Student: The target is a DUF1652 domain-containing protein from Pseudomonadaceae. Its site is mostly helical, with a loop and a strand alongside.

Target sequence: MLSTLELRHIIESAFLPLECTCKAVAEDCLSITIMNNGKTQLHVANVNPSVLIDSNSINRLIADIKSELSLTETRGAQVINRNH

Starting antibody Fv: VH: EVQLQESGPSLVKPSQTLSLTCSVTGDSIEFIARSWIRKFPGNKLEYMGYINFQDETYYHPSLKSRISITRDTSKNQYYLQLNSVTTEDTATYYCARYIFDYWGQGTSVTVSS VL: DIVLTQSPATLSVTPGDSVSLSCRASQSVSSRLHWYQQKSHESPRLLIKYTSERESGIPSRFSGSGSGTDFTLSINSVETEDFGMYFCQQDRILPFTFGGGTKLEIK

Predicted structure:
């Protein structure tokens, strides 16, 4: 079972070399901010850590965020909500 | 009880390849990026590079074509290879987990003829 | 590369003194500045992460502050077990870099 701190480190290290900040917000949610040159490129709100329990769920989250990142080259900076 | 342990030779001759293993217990190396860091005589620390969960690597520019970091998740081990060593590569080598909350005990490597 | 300059290089104190160790970055590292302790014959130990977050198990006499380019590690009432090397480290921009260290020694 992964701690919140371990989840923060997994997520932040998955987006290197981009600066990624993963922090706990508002009662048991994570927010993920990915920056380029000090400017937010993608912000992912309302990530529920309780569903990030195995390699499949973690891989799916990271892959989805990387897909959204690639779209920011065309659409500009984005804020997305994971709790959809 | 996360533990990281470096292993490998303590003495390497110039021009040879330094090969080190980091063995990890109490934690899976699958997700959090795994790093190598070295400390030179005189207490200067140098970040050497990482391997992440997608097997993507980063290497310090000064080490560029000489360094290779690889992993074997089935053995829960990751590896450093540093080619063409010189006496300037004499250092204590550490494996560490990002952000360096767990370090191995370090292994002292001397490069000398 | 981001250069981290630690000062002083050596700090000689008597147990019970309070001290501050400085780390200055050549460009902003935001809050991504971490502090480590390394005693003789030991590996580095993480003390403070993200400028001011004390790592689990670290005594409350250790605290961190600062932002951007200027950072401070404070030790309130130094104990004999605190003597050793202290390093700052940034992970905002690759390559990650370490400061040159401050040696805390007994007077």
């Amino acid at each position: 079972m992964l701690s919140t701190l371990e989840l923060r480190h997994i997520i932040e290290s998955a987006f290197l070399p981009l600066e990624c900040t993963c922090k706990a917000v508002a009662e048991d949610c994570l927010s993920i901010t990915i920056m380029n040159n000090g400017k937010t490129q993608l912000h992912v709100a309302n990530v529920n850590p309780s569903v990030l329990i195995d390699s499949n769920s973690i891989n799916r989250l990271i892959a989805d965020i990387k897909s959204e990142l690639s779209l920011t080259e065309t659409r500009g900076a984005q804020v997305i909500n994971r709790n959809h | 009880e996360v533990q990281l342990q470096e292993s490998g030779p303590s003495l390497v001759k110039p021009s040879q390849t330094l090969s080190l293993t980091c063995s990890v217990t109490g934690d899976s190396i699958e997700f959090i990026a795994r790093s190598w860091i070295r400390k030179f005589p005189g207490n200067k620390l140098e970040y050497m590079g990482y391997i992440n969960f997608q097997d993507e690597t980063y290497y310090h520019p000064s080490l560029k074509s000489r360094i290779s970091i690889t992993r074997d998740t089935s053995k829960n081990q990751y590896y450093l290879q540093l080619n063409s060593v010189t006496t300037e590569d004499t250092a204590t080598y550490y494996c560490a987990r990002y952000i360096f909350d767990y370090w191995g005990q370090g292994t002292s490597v001397t490069v000398s003829s | 590369d981001i250069v981290l300059t630690q000062s002083p290089a050596t700090l000689s104190v008597t147990p019970g003194d309070s001290v501050s160790l400085s780390c200055r970055a050549s460009q902003s590292v935001s809050s991504r500045l971490h502090w480590y302790q390394q005693k003789s014959h030991e590996s580095p130990r993480l003390l403070i992460k993200y400028t001011s977050e004390r790592e689990s198990g670290i005594p409350s006499r250790f605290s961190g502050s600062g932002s951007g380019t200027d950072f401070t590690l404070s030790i309130n009432s130094v104990e004999t077990e605190d003597f050793g090397m202290y390093f700052c480290q940034q992970d905002r921009i690759l390559p990650f870099t370490f400061g040159g260290g401050t040696k805390l020694e007994i007077k």

How should I read the swaps?

Tutor: All structures, and all verdicts on whether binding improves, weakens or holds, are computed rather than measured. Numbering is sequential along each chain. Binder residues are marked heavy or light; the rest are the target's. Each round is compared with the reference, the best design so far.

Student: Round one makes heavy Y98Q and light R92Y. The tyrosine rests against E12, S13 and L16, and the arginine forms a salt bridge with E19. What happens?

Tutor: The pair is predicted to be damaging. No reliable pose emerges, so lost aromatic packing and charge pairing are only possible causes.

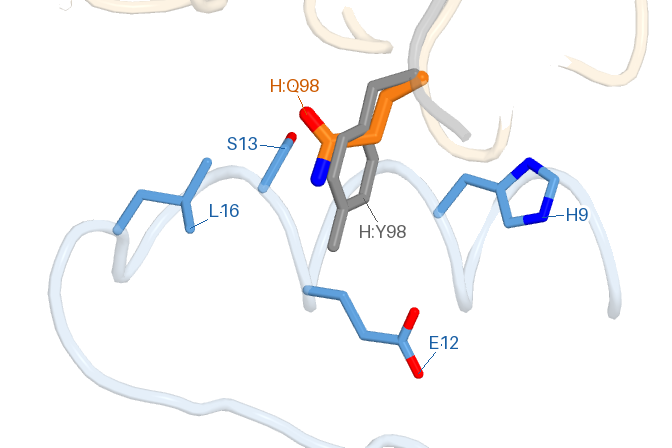
Heavy Y98Q near target H9, E12, S13 and L16, with the old side chain gray, the new one orange and target residues blue. The close-ups each come from a single predicted structure, whose polar contacts are dashed; only those that persist from model to model count as bonds in the text.

Student: What about heavy E56K with light R32P? The glutamate grazes K66; the arginine pairs with E12, touches E19 and hydrogen-bonds to T21 and the C20 backbone.

Tutor: This is a poorer predicted binder, with uncertain placement. Proline cannot supply arginine's polar contacts, which may contribute.

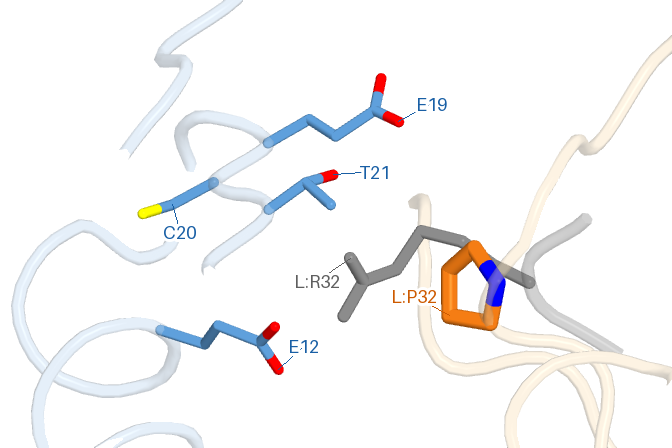
Light R32P beside target E12, E19, C20 and T21.

Student: Next come heavy F53H and heavy I99P. The phenylalanine lies against A14 and I62, while the isoleucine hardly reaches H9.

Tutor: Together they are predicted to be advantageous, and both enter the reference. Histidine keeps A14, proline settles against H9, and heavy D101 and light K49 also reach H9. Near E6, an unfavorable approach by heavy D27 disappears, as does heavy R97's salt bridge. A closer fit around H9 may explain the gain.

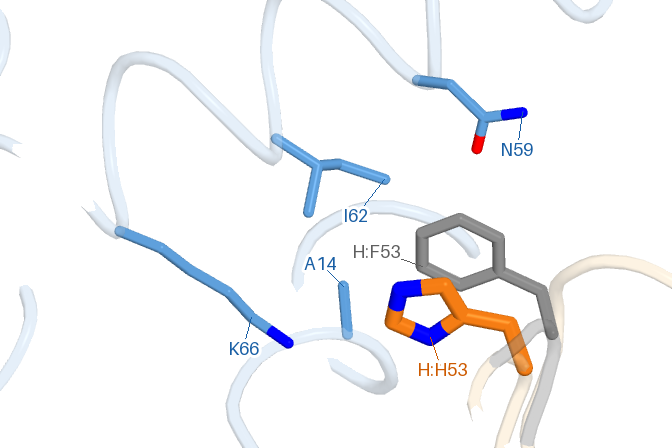
Heavy F53H among target A14, N59, I62 and K66.

Student: And heavy Q54D with light L94V? The glutamine hydrogen-bonds to K66, and the leucine touches P17.

Tutor: That is a far better predicted binder, so both are carried forward. Aspartate forms a salt bridge with K66, valine retains P17, and heavy N52 gains a hydrogen bond to the S13 backbone, though heavy D101 and light K49 release H9. Charge pairing is a plausible reason, but neither swap is tested alone.

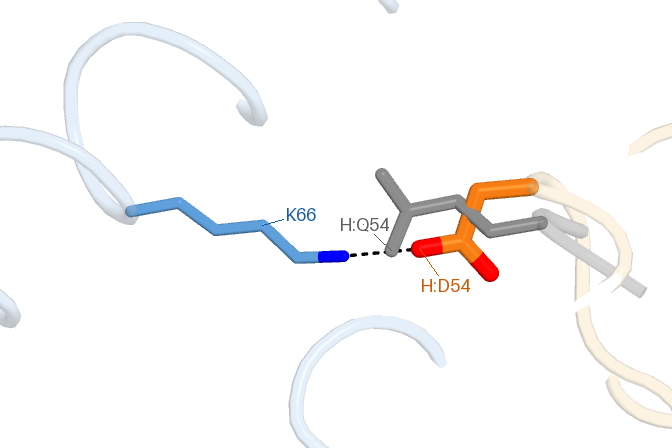
Heavy Q54D next to target K66.

Student: Round five tries heavy N52H, at that backbone bond, and light F96M, where the ring meets L16.

Tutor: Predicted binding falls sharply, and no dependable pose results. Asparagine's compact amide may suit that spot, though losing the ring could also matter.

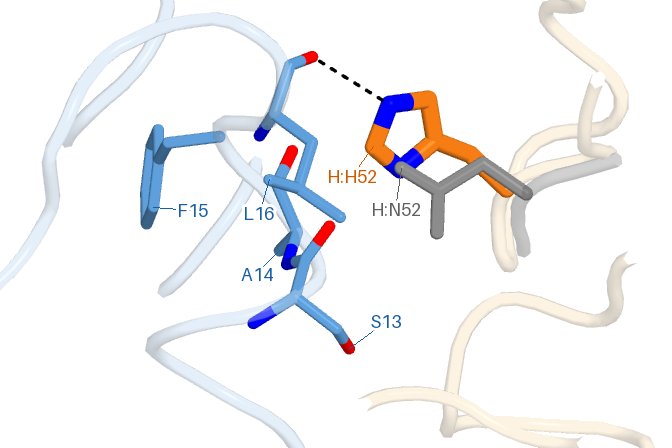
Heavy N52H alongside target S13, A14, F15 and L16.

Student: How do heavy E30S and light R92T fare? The glutamate hydrogen-bonds to S55, and the arginine pairs with E19.

Tutor: They are predicted to be very damaging. Serine makes no lasting contact, threonine only brushes E19, and heavy F31 loses I58 and N59. Both replacements seem too short to hold the old partners.

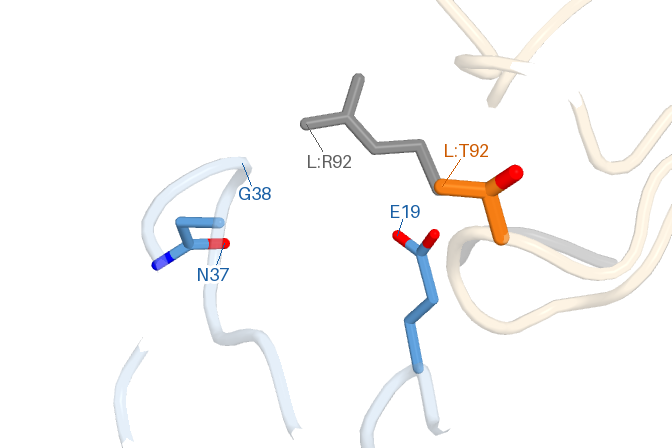
Light R92T with target E19, N37 and G38.

Student: Then heavy F31Y and heavy N52Y? The phenylalanine sits against I10, S55, I58 and N59; the asparagine bonds to the S13 backbone.

Tutor: The variant is a much poorer predicted binder. Its placement is unresolved, so crowding by the larger side chains is only a guess.

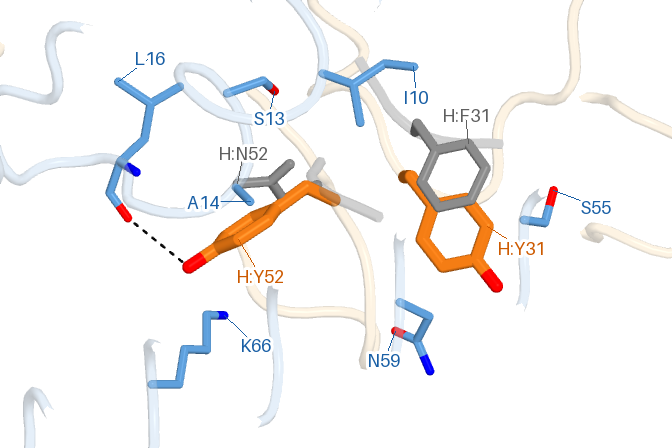
Heavy F31Y and heavy N52Y amid target I10, S13, A14, L16, S55, N59 and K66.

Student: Round eight combines heavy E30W and light R32K. The glutamate bonds to S55; the arginine now touches E19 and bonds to the C20 backbone.

Tutor: A large loss is predicted. Lysine keeps both contacts and tryptophan lies on S55 and N59, but heavy F31 loses N59 and heavy H53 loses a hydrogen bond to K66. The bulky ring may displace its neighbors.

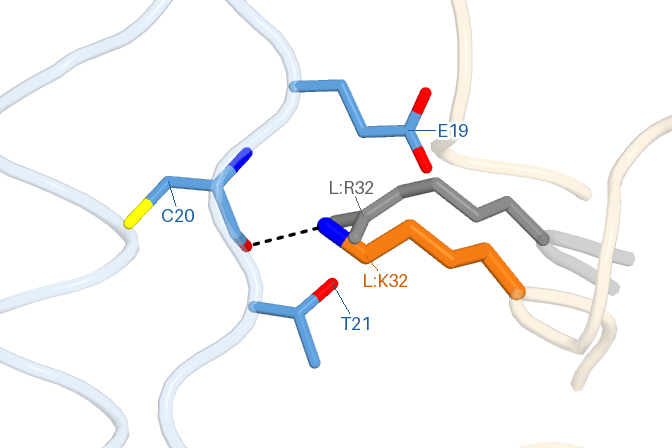
Light R32K facing target E19, C20 and T21.

Student: What of heavy I32N and heavy A33P? The isoleucine covers H9 and I10, and the alanine's backbone hydrogen-bonds to S13.

Tutor: These are predicted to be severely damaging, with no trustworthy pose. Asparagine offers less nonpolar surface and proline lacks a backbone amide hydrogen; either could hurt.

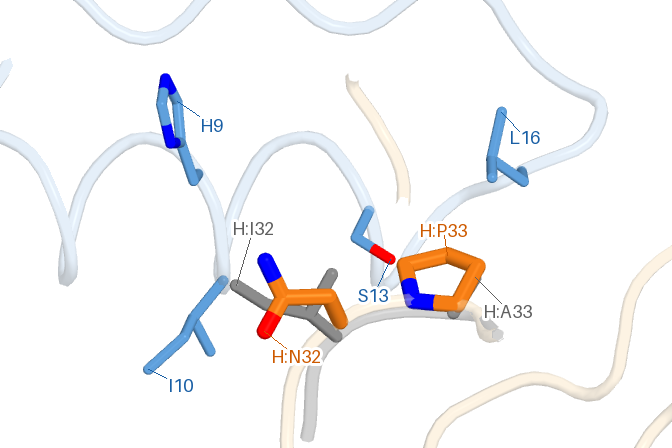
Heavy I32N and heavy A33P laid onto the earlier design's pose, near target H9, I10, S13 and L16.

Student: Round ten brings heavy F31L and light D91F. The phenylalanine contacts I10, S55, I58 and N59; the aspartate has no stable target partner.

Tutor: This is a better predicted binder and becomes the reference. Leucine keeps all but N59, and light F91 has no consistent contact either. Heavy Y98 gains H9 and a hydrogen bond to E12, light R32 trades E19 for a salt bridge with E12, and heavy D27, back near E6 since round four, moves away. The benefit may be indirect.

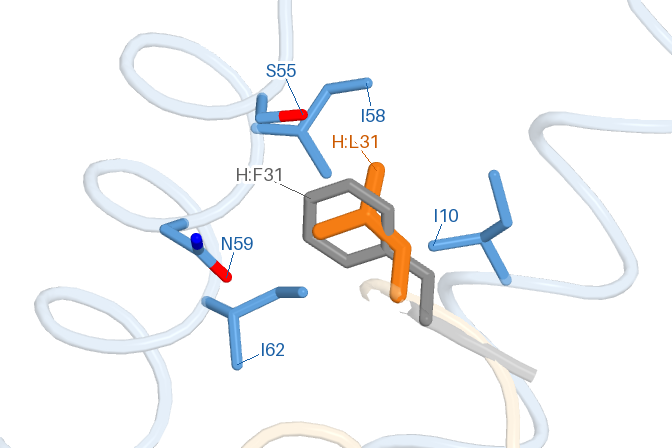
Heavy F31L among target I10, S55, I58, N59 and I62.

Student: Now heavy P99I and light R92F. The proline touches H9, and the arginine both leans on E19 and pairs with its charge.

Tutor: Modelled binding is much weaker. Isoleucine still meets H9, and phenylalanine meets E19 without a salt bridge. The missing charge may matter, even though light R32 now pairs with E19, and so may losing proline's rigidity.

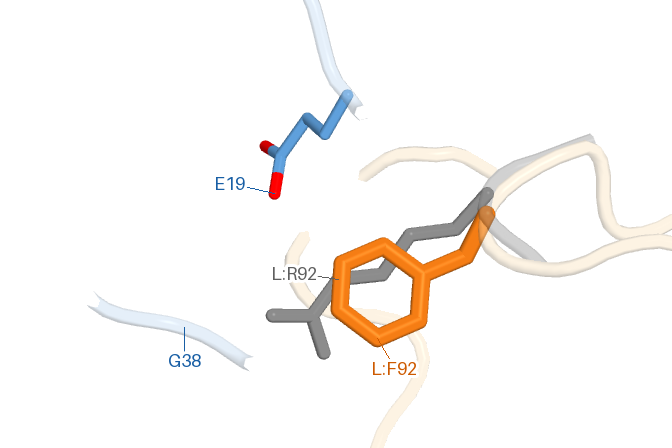
Light R92F beside target E19 and G38.

Student: What about heavy Y50R and light Y50V? The heavy tyrosine rests on L16; the light one lies along R8 and hydrogen-bonds to E12.

Tutor: They make a far poorer predicted binder. Arginine keeps L16, but valine scarcely reaches R8 and loses E12. Heavy-chain contacts with H9, S13 and K66 also go. Charge probably suits L16 badly, and valine lacks tyrosine's reach and hydroxyl.

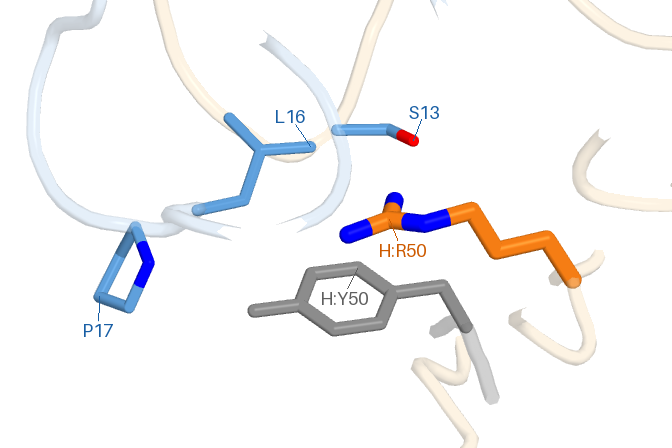
Heavy Y50R near target S13, L16 and P17.

Student: And heavy A33R with heavy Y50K, where the alanine's backbone bonds to S13 and the tyrosine contacts L16?

Tutor: The prediction is strongly damaging. Without a credible pose, I can only suspect that long, charged side chains fit poorly beside L16.

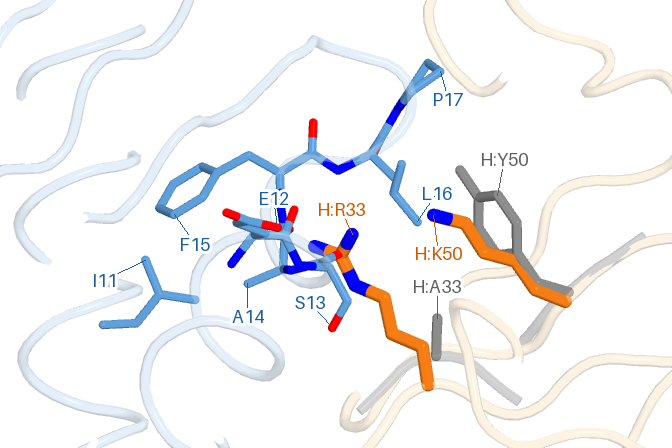
Heavy A33R and heavy Y50K laid onto the earlier design's pose, with target I11 through P17.

Student: Round fourteen makes heavy I32V and heavy Y98H. The isoleucine touches H9 and I10; the tyrosine contacts H9, E12, S13 and L16, hydrogen-bonding to E12.

Tutor: The pair is predicted to be tolerated, with little change, so the reference stays. Valine keeps I10, and histidine keeps S13 and L16. Those may be the more important contacts, but why the losses cost so little is unclear.

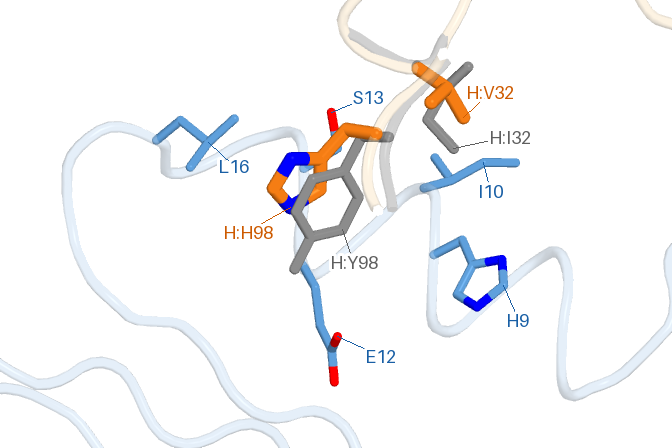
Heavy Y98H and heavy I32V against target H9, I10, E12, S13 and L16.

Student: Next are heavy L31Q and heavy N52W. The leucine nestles against I10, S55 and I58, and the asparagine bonds to the S13 backbone.

Tutor: Expected binding drops steeply. Glutamine merely skims I10. Tryptophan keeps the backbone bond and presses on S13 and A14, but heavy H53 loses A14 and K66, and heavy E30 loses S55. Lost hydrophobic packing and crowding could both contribute.

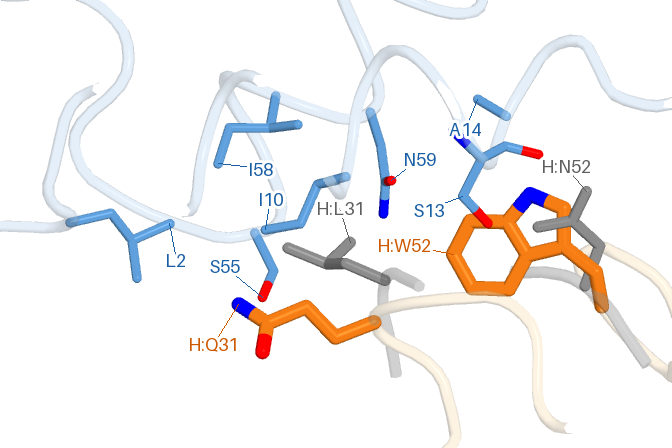
Heavy L31Q and heavy N52W with target residues including I10, S13, A14, S55 and I58.

Student: What about heavy L31F and heavy P99I, restoring the starting residues? The leucine contacts I10, S55 and I58, and the proline H9.

Tutor: That is predicted to be highly damaging, although both positions keep those partners. Among other shifts, heavy D27 approaches E6 again and light R32 loses its E12 salt bridge. The local contacts don't explain the loss; altered loop shape might.

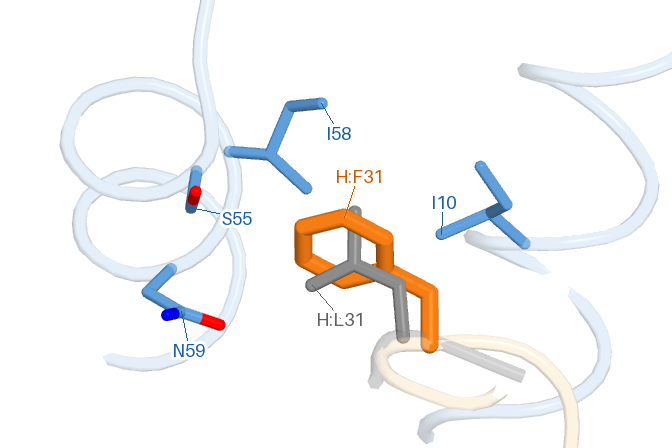
Heavy L31F beside target I10, S55, I58 and N59.

Student: Which design is best overall?

Tutor: The one from round ten, a far better predicted binder than the start, with a confidently modelled interface. It carries heavy F31L, F53H, Q54D and I99P, plus light D91F and L94V.

Its sequence: VH: EVQLQESGPSLVKPSQTLSLTCSVTGDSIELIARSWIRKFPGNKLEYMGYINHDDETYYHPSLKSRISITRDTSKNQYYLQLNSVTTEDTATYYCARYPFDYWGQGTSVTVSS VL: DIVLTQSPATLSVTPGDSVSLSCRASQSVSSRLHWYQQKSHESPRLLIKYTSERESGIPSRFSGSGSGTDFTLSINSVETEDFGMYFCQQFRIVPFTFGGGTKLEIK

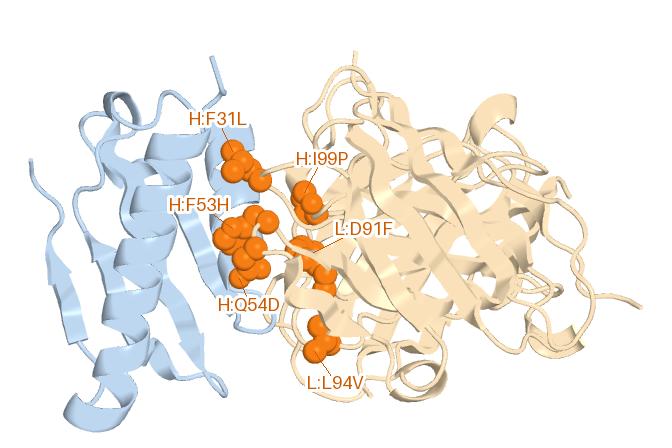
The whole final complex, target pale blue and binder pale orange, with side chains that differ from the start as orange spheres.

Student: So what does this target want?

Tutor: Swaps come in pairs, so individual preferences are inferences. The predictions favor complementary charges: heavy D54 for K66, light R92 for E19 and light R32 for E12. Light E53 also pairs with R8, but is never varied.

They favor nonpolar packing from heavy L31 and heavy I32 around I10, heavy P99 at H9 and light V94 at P17. Rings suit heavy Y50 and heavy Y98 at L16, and light Y50 at R8 and E12; heavy V32 with heavy H98 is tolerated. Hydrogen bonds come from heavy E30 to S55, heavy H53 to K66, and the compact heavy A33 and heavy N52 to S13.

They disfavor bulky replacements near S13, positive charge beside L16, polar amides facing I10, and replacing light R32 or light R92.